The target was a Thoeris anti-defense 2-like domain-containing protein from Xenorhabdus, or possibly one domain of it. Its site was largely helical, with strands and loops completing a surface of aromatic, aliphatic and polar side chains.

The target had this sequence: MSEINKPEKTSANQNCFINPDQYKNHDVVAPVGSYPWAIIQLYLGNLMYRNDWDYPNEYIGLVPESGEGDNLPYVIKKRIHNNFEQWQPAQEDMMACDWVMY

The starting design was a 64-residue minibinder: QSLYDLLGDPIFAQFLEVMKKNEEENPEYSKREREIMESLAEILAAAILKAKAALAAKKKKKKQ

Modelled complex:
Amino acid sequence: MSEINKPEKTSANQNCFINPDQYKNHDVVAPVGSYPWAIIQLYLGNLMYRNDWDYPNEYIGLVPESGEGDNLPYVIKKRIHNNFEQWQPAQEDMMACDWVMY
Amino acid sequence: QSLYDLLGDPIFAQFLEVMKKNEEENPEYSKREREIMESLAEILAAAILKAKAALAAKKKKKKQ
């Protein structure tokens, strides 16, 4: 089990949203657990999940569209058990503050 | 801020599409929720650009 510095379930009324002023100072620090933070981790090669997902069978990763060529499109794929499909977040996922590293 | 660098980014495009769909599906979508999502869009855009720059730097270092 991974130790995570994420808000617990008791943080339902979360304050994880970043004040935009932080990125104006070139110190772009998405709050840990936020969707922008999770996306940064995906770009860096990490796998992510929501705290209430079915760990370790349910997570997302950023996957290059092709292992060849200079094609830039990365897509997010979600794994659920043995299935790995392109994933589109719901607004709930985008507003969530319970993203954790896999 | 280079929005043009983001025009082809599928992760950012996906975020904007979800925002658009939610406004269309929920006409009573609160102004507060819209403001939060717009702030998230700005933070996400900055995060993606920074992550891409870091990846480009890693590629350069690997080739050396």

All the structures and binding effects here were predicted by computer, and none was measured. Each variant carried two replacements in the binder and was compared with the parent sequence, meaning the best design up to that point.

We began with Q14E and L55F. In the binder's second helix, Q14 had hydrogen-bonded to the backbone of target W87, while L55, in the third, lay against target Y43. Predicted affinity went down. E14 bonded to target Q88 instead, and F55 only grazed the tyrosine. Glutamate lacks glutamine's amide donor, which may explain the lost backbone bond.

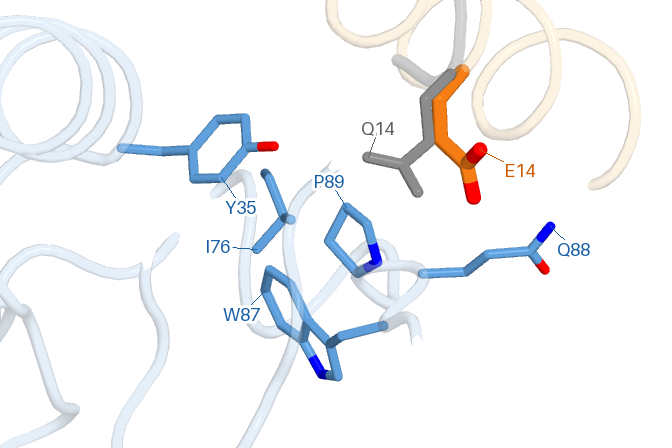
Q14E beside target W87, Q88 and P89, with the old side chain gray, the new one orange and target residues blue. Only one of the repeated predictions is pictured each time, with dashes for its possible hydrogen bonds; the text goes by what most predictions agree on, which may be fewer bonds.

Next came I11G and A51F. Binder I11, in helix 2, had nestled among target I39, Y43, L62 and I76, and A51, in helix 3, had touched target Y43. In the prediction, the change seemed to hurt. G11 made only a backbone hydrogen bond to target Y43. F51 reached target L44, but that probably could not repay the emptying of a hydrophobic pocket.

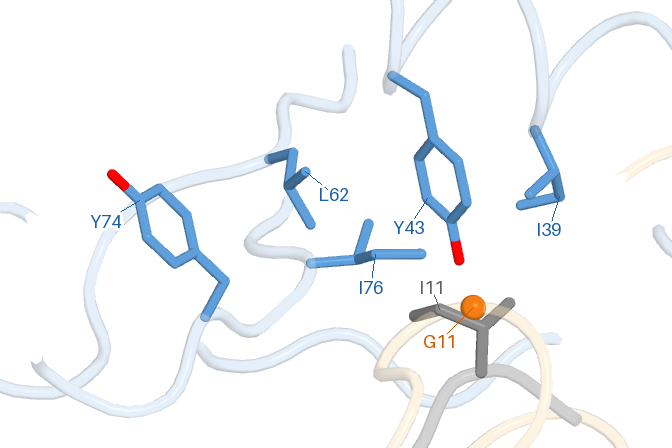
I11G among target I39, Y43, L62 and I76.

D9I replaced a loop residue that hydrogen-bonded to target Y43, and L44F a helix 3 leucine resting on target P36 and I39. Carrying both, the binder was predicted to be far weaker than the parent sequence. No reliable bound structure emerged. The ring may have been too bulky, though the two effects could not be separated.

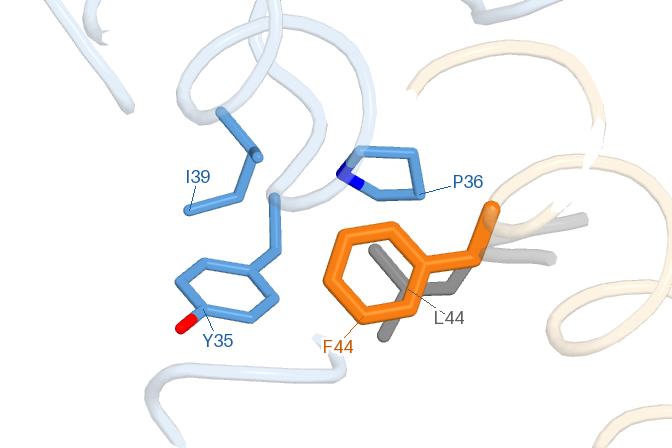
L44F near target Y35, P36 and I39.

E42D and A51E both fell in helix 3, where E42 had brushed target P20 and Y23, and A51 had met target Y43. Computed affinity fell. D42 had no lasting contact, while E51 still lay against the tyrosine. A carboxylate was plausibly unwelcome beside that hydrophobic patch.

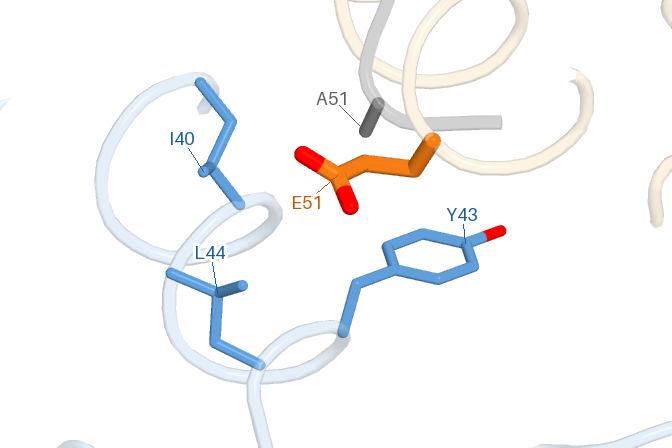
A51E near target I40, Y43 and L44.

D9V and Y29S altered two loop residues, which had hydrogen-bonded to target Y43 and Q91 respectively. The change seemed to do nothing to predicted binding, and the parent sequence stayed. Both bonds vanished, while binder P10 found target P73 and binder E33 found target M95. Either the bonds were worth little or the new contacts compensated.

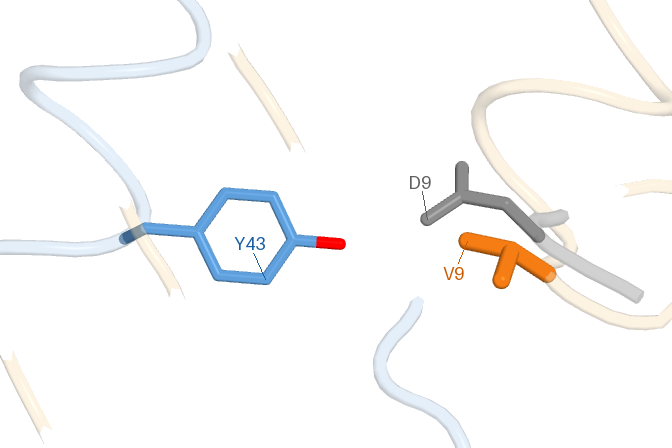
D9V beside target Y43.

L40K and K50R followed, both in helix 3. L40 had sat against target F17, P36 and M95, and K50 had skimmed target V28. This variant was expected to bind more weakly than the parent sequence. K40 left its three partners for target I18, and R50 held no contact. The lysine's charge probably suited that nonpolar surface poorly.

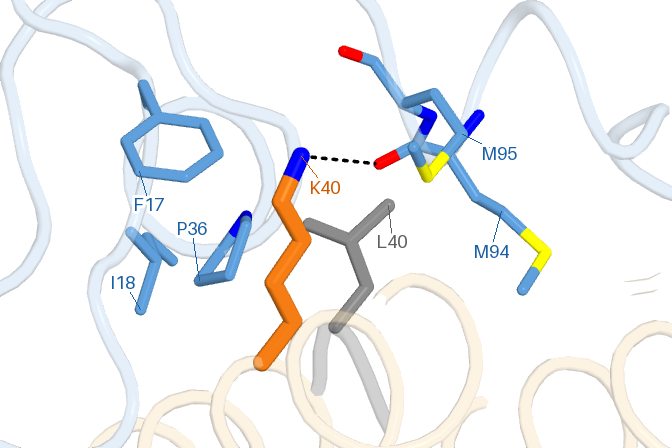
L40K with target F17, I18, P36 and M95.

We then saw N22T, in helix 2, with E42V. N22 had hydrogen-bonded to target Q91, and E42 had lain at the fringe of target P20 and Y23. Predicted affinity went up, and both replacements entered the parent sequence. T22 still touched target Q91, without the bond. V42 settled against target Y23, and binder I43 reached target V28. Trading a charge for a nonpolar group beside an aromatic ring may have helped, but neither replacement was tested alone.

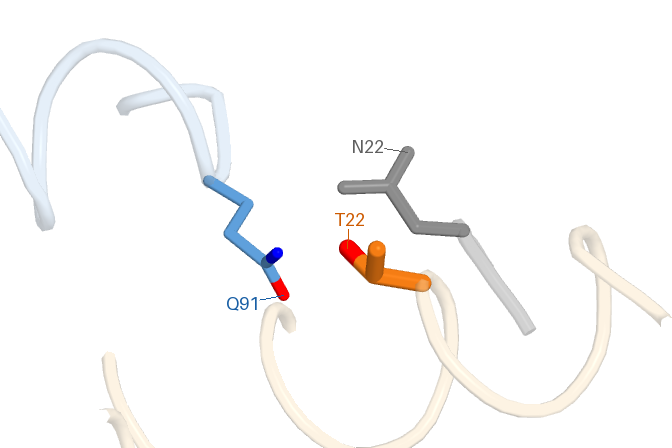
N22T beside target Q91.

S39N and L40Q changed neighbors in helix 3. S39 had lightly touched target I18 and P20, and L40 now rested on target P36 and M95. The pair seemed to hurt modelled binding. N39 leaned on target P20, while Q40 met target F17 and P36 and hydrogen-bonded to the backbone of target M94. That bond perhaps failed to cover the cost of burying an amide.

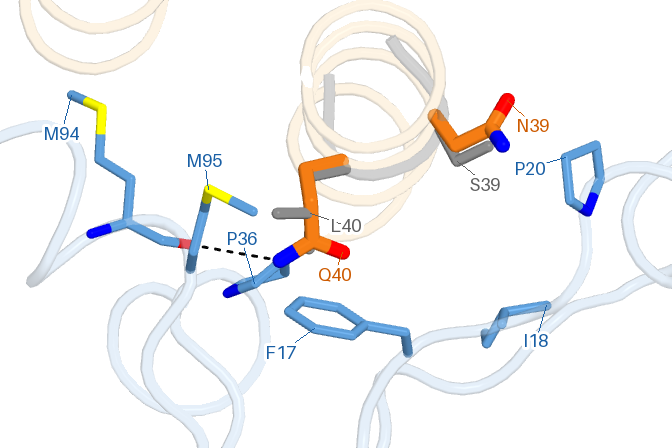
L40Q and S39N with target F17, P20, P36, M94 and M95.

F15I replaced a helix 2 ring lying on target M94, and K52I a helix 3 lysine lying along target Y43. With these, the binder was predicted to be much weaker than the parent sequence. It could not be placed with confidence, so contacts offered no explanation. Isoleucine may have lacked the reach of either original.

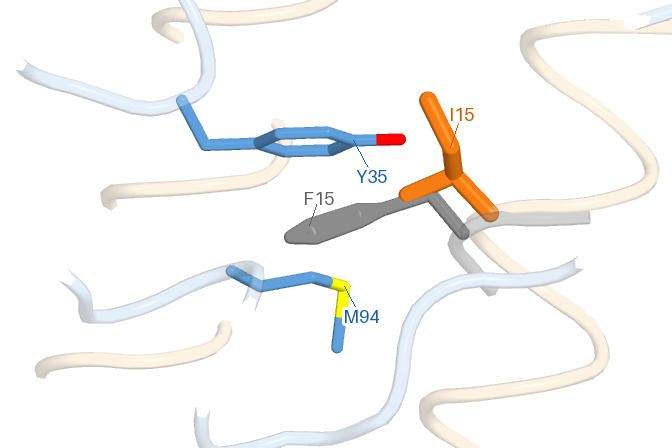
F15I near target Y35 and M94.

L40N and L44I exchanged two helix 3 leucines. Both had touched target P36, with L40 also on target M95 and L44 on target I39. Computed affinity dropped. N40 bonded to the backbone of target M94, but lost target M95. I44 traded target I39 for Y35, and binder I11 lost target I39 and L62. Once more, a polar residue at binder position 40 seemed a poor substitute for leucine.

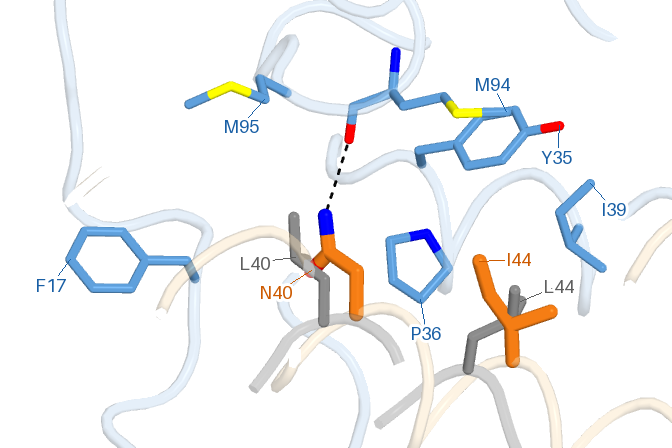
L40N and L44I with target Y35, P36, I39, M94 and M95.

Then came V18P and L55M. V18, in helix 2, had contacted target Q88, Q91 and M94, and L55 had contacted target Y43. The change seemed to hurt predicted binding. P18 lost target Q88, although M55 added target Y74. Proline has no backbone amide hydrogen and may have distorted the helix.

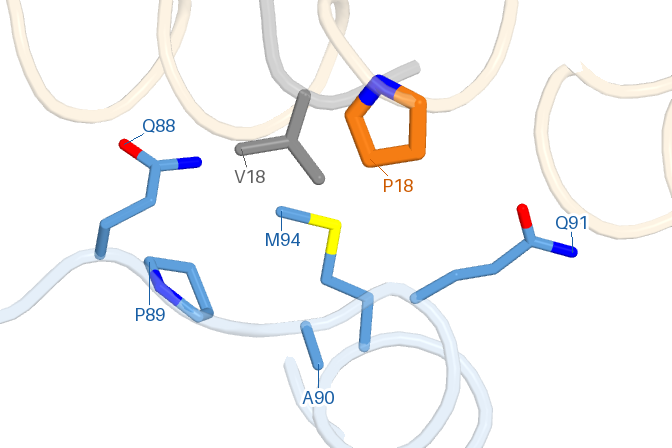
V18P near target Q88, Q91 and M94.

A46I and A51V enlarged two helix 3 alanines, one just reaching target V28 and the other touching target Y43. Carrying them, the binder was predicted to be stronger, and it became the parent sequence. I46 made no persistent contact, but V51 fitted against target I40, Y43 and L44, and binder I48 gained target I39. The contacts pointed toward valine filling a hydrophobic gap, though its effect was not isolated.

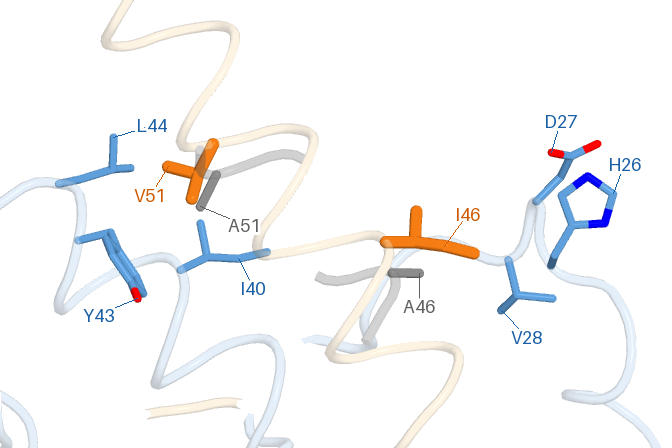
A51V and A46I with target V28, I40, Y43 and L44.

K21R was paired with S39N. K21, in helix 2, had no regular partner, and S39 had skimmed target P20 and Y23. Predicted affinity stayed about level, and neither replacement was kept. R21 brushed target Q88 and N39 rested on target P20, contacts that were probably too peripheral to matter.

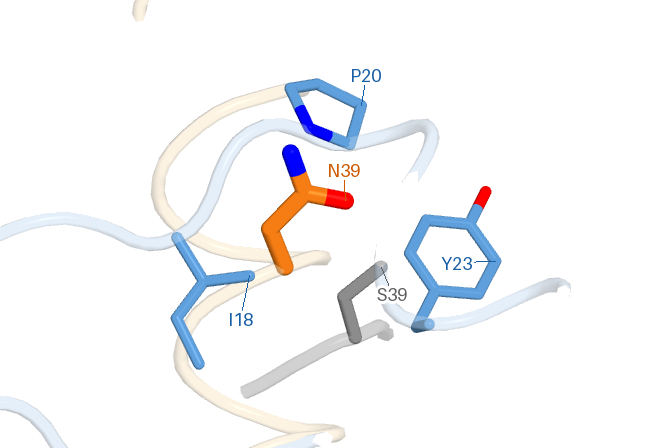
S39N near target I18, P20 and Y23.

V18F and L55F put rings where V18 had met target Q88 and M94, and L55 had met target Y43. The change seemed to hurt badly in the prediction, and no dependable complex emerged. L55F had appeared earlier with a milder loss, so crowding at binder position 18 was a reasonable suspicion, although the parent sequence also differed.

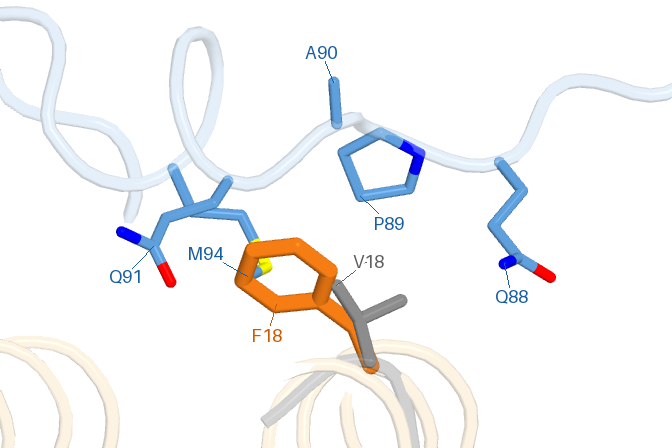
V18F near target Q88, Q91 and M94, with the variant laid onto the earlier design's pose.

I43V and I48K changed two helix 3 isoleucines. I43 had covered target A30 and P36, and I48 target I39 and Y43. This binder was expected to be far weaker than the parent sequence, and its position on the target was uncertain. Shrinking one hydrophobic contact while charging another may have undermined the helix's hold.

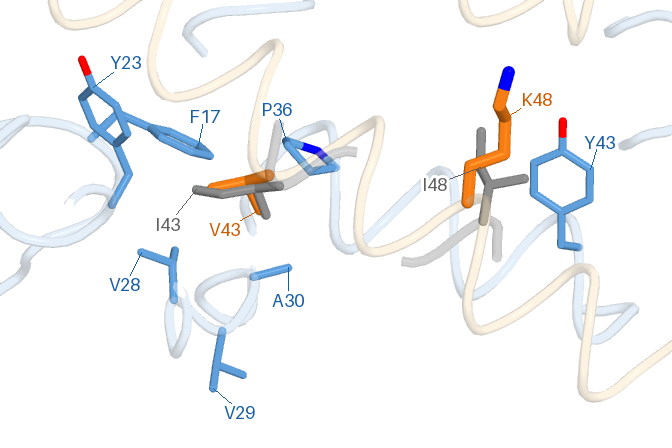
I43V and I48K with target A30, P36 and Y43.

D9R and I36M involved the loop aspartate bonded to target Y43 and a helix 3 isoleucine against target M95. Modelled affinity declined. M36 kept its partner, but R9 found none, and binder I11 slipped off target Y43. Since D9V had given up the same bond without a net penalty, the missing bond alone was an unconvincing explanation.

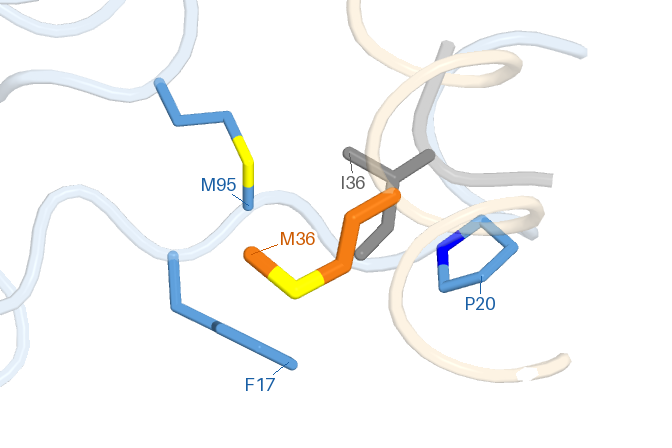
I36M near target F17, P20 and M95.

E33N and S39N altered helix 3 residues in faint contact with the target, E33 at Q91 and S39 at P20 and Y23. The change seemed to do nothing to computed binding and was not kept. Both asparagines remained marginal, N33 near target Q91 and M95, and N39 near target P20. Two neutral results with S39N suggested that L40Q had caused the earlier loss when paired with it.

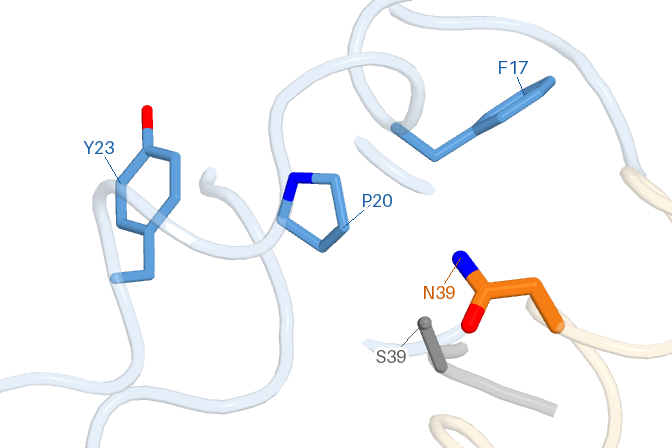
S39N near target F17, P20 and Y23.

The best design overall carried N22T, E42V, A46I and A51V. It was predicted to bind better than the starting design, with a confidently modelled interface.

Its sequence was: QSLYDLLGDPIFAQFLEVMKKTEEENPEYSKREREIMESLAVILAIAILKVKAALAAKKKKKKQ

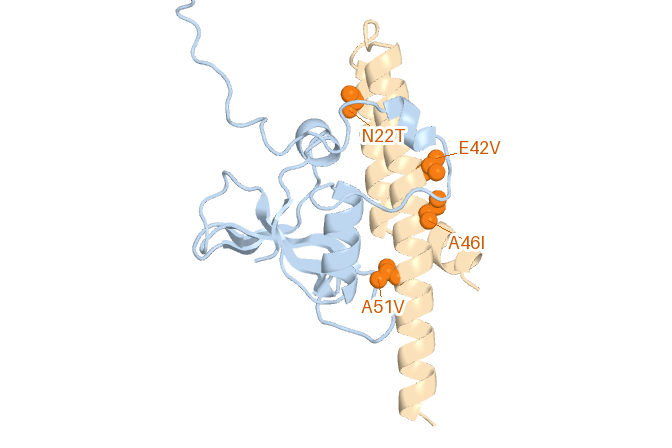
The final complex, with the target pale blue, the binder pale orange and the side chains that differ from the start as orange spheres.

So what did this target want? With the caution that replacements always came in pairs, the predictions favored a continuous, closely fitted hydrophobic face. On helix 2, that meant binder I11 in the pocket of target I39, Y43, L62 and I76, binder F15 against target Y35 and M94, and a compact V18 beside target Q88. Binder Q14 supplied an amide for the backbone of target W87.

On helix 3, the predictions favored aliphatic side chains at binder positions 40, 43, 44 and 48, covering target P36, I39, Y43 and M95. They also favored valine at 51 and, less clearly, at 42. Binder positions 21, 33 and 39 tolerated the polar swaps tried, and the loop hydrogen bonds from 9 and 29 appeared replaceable.

The predictions argued against polar or charged residues at binder position 40, charges at 48 or 51, glycine at 11 and proline at 18. Every variant that introduced phenylalanine, whether at 18, 44, 51 or 55, was also predicted to bind less well, so the favored nonpolar additions were modest in size.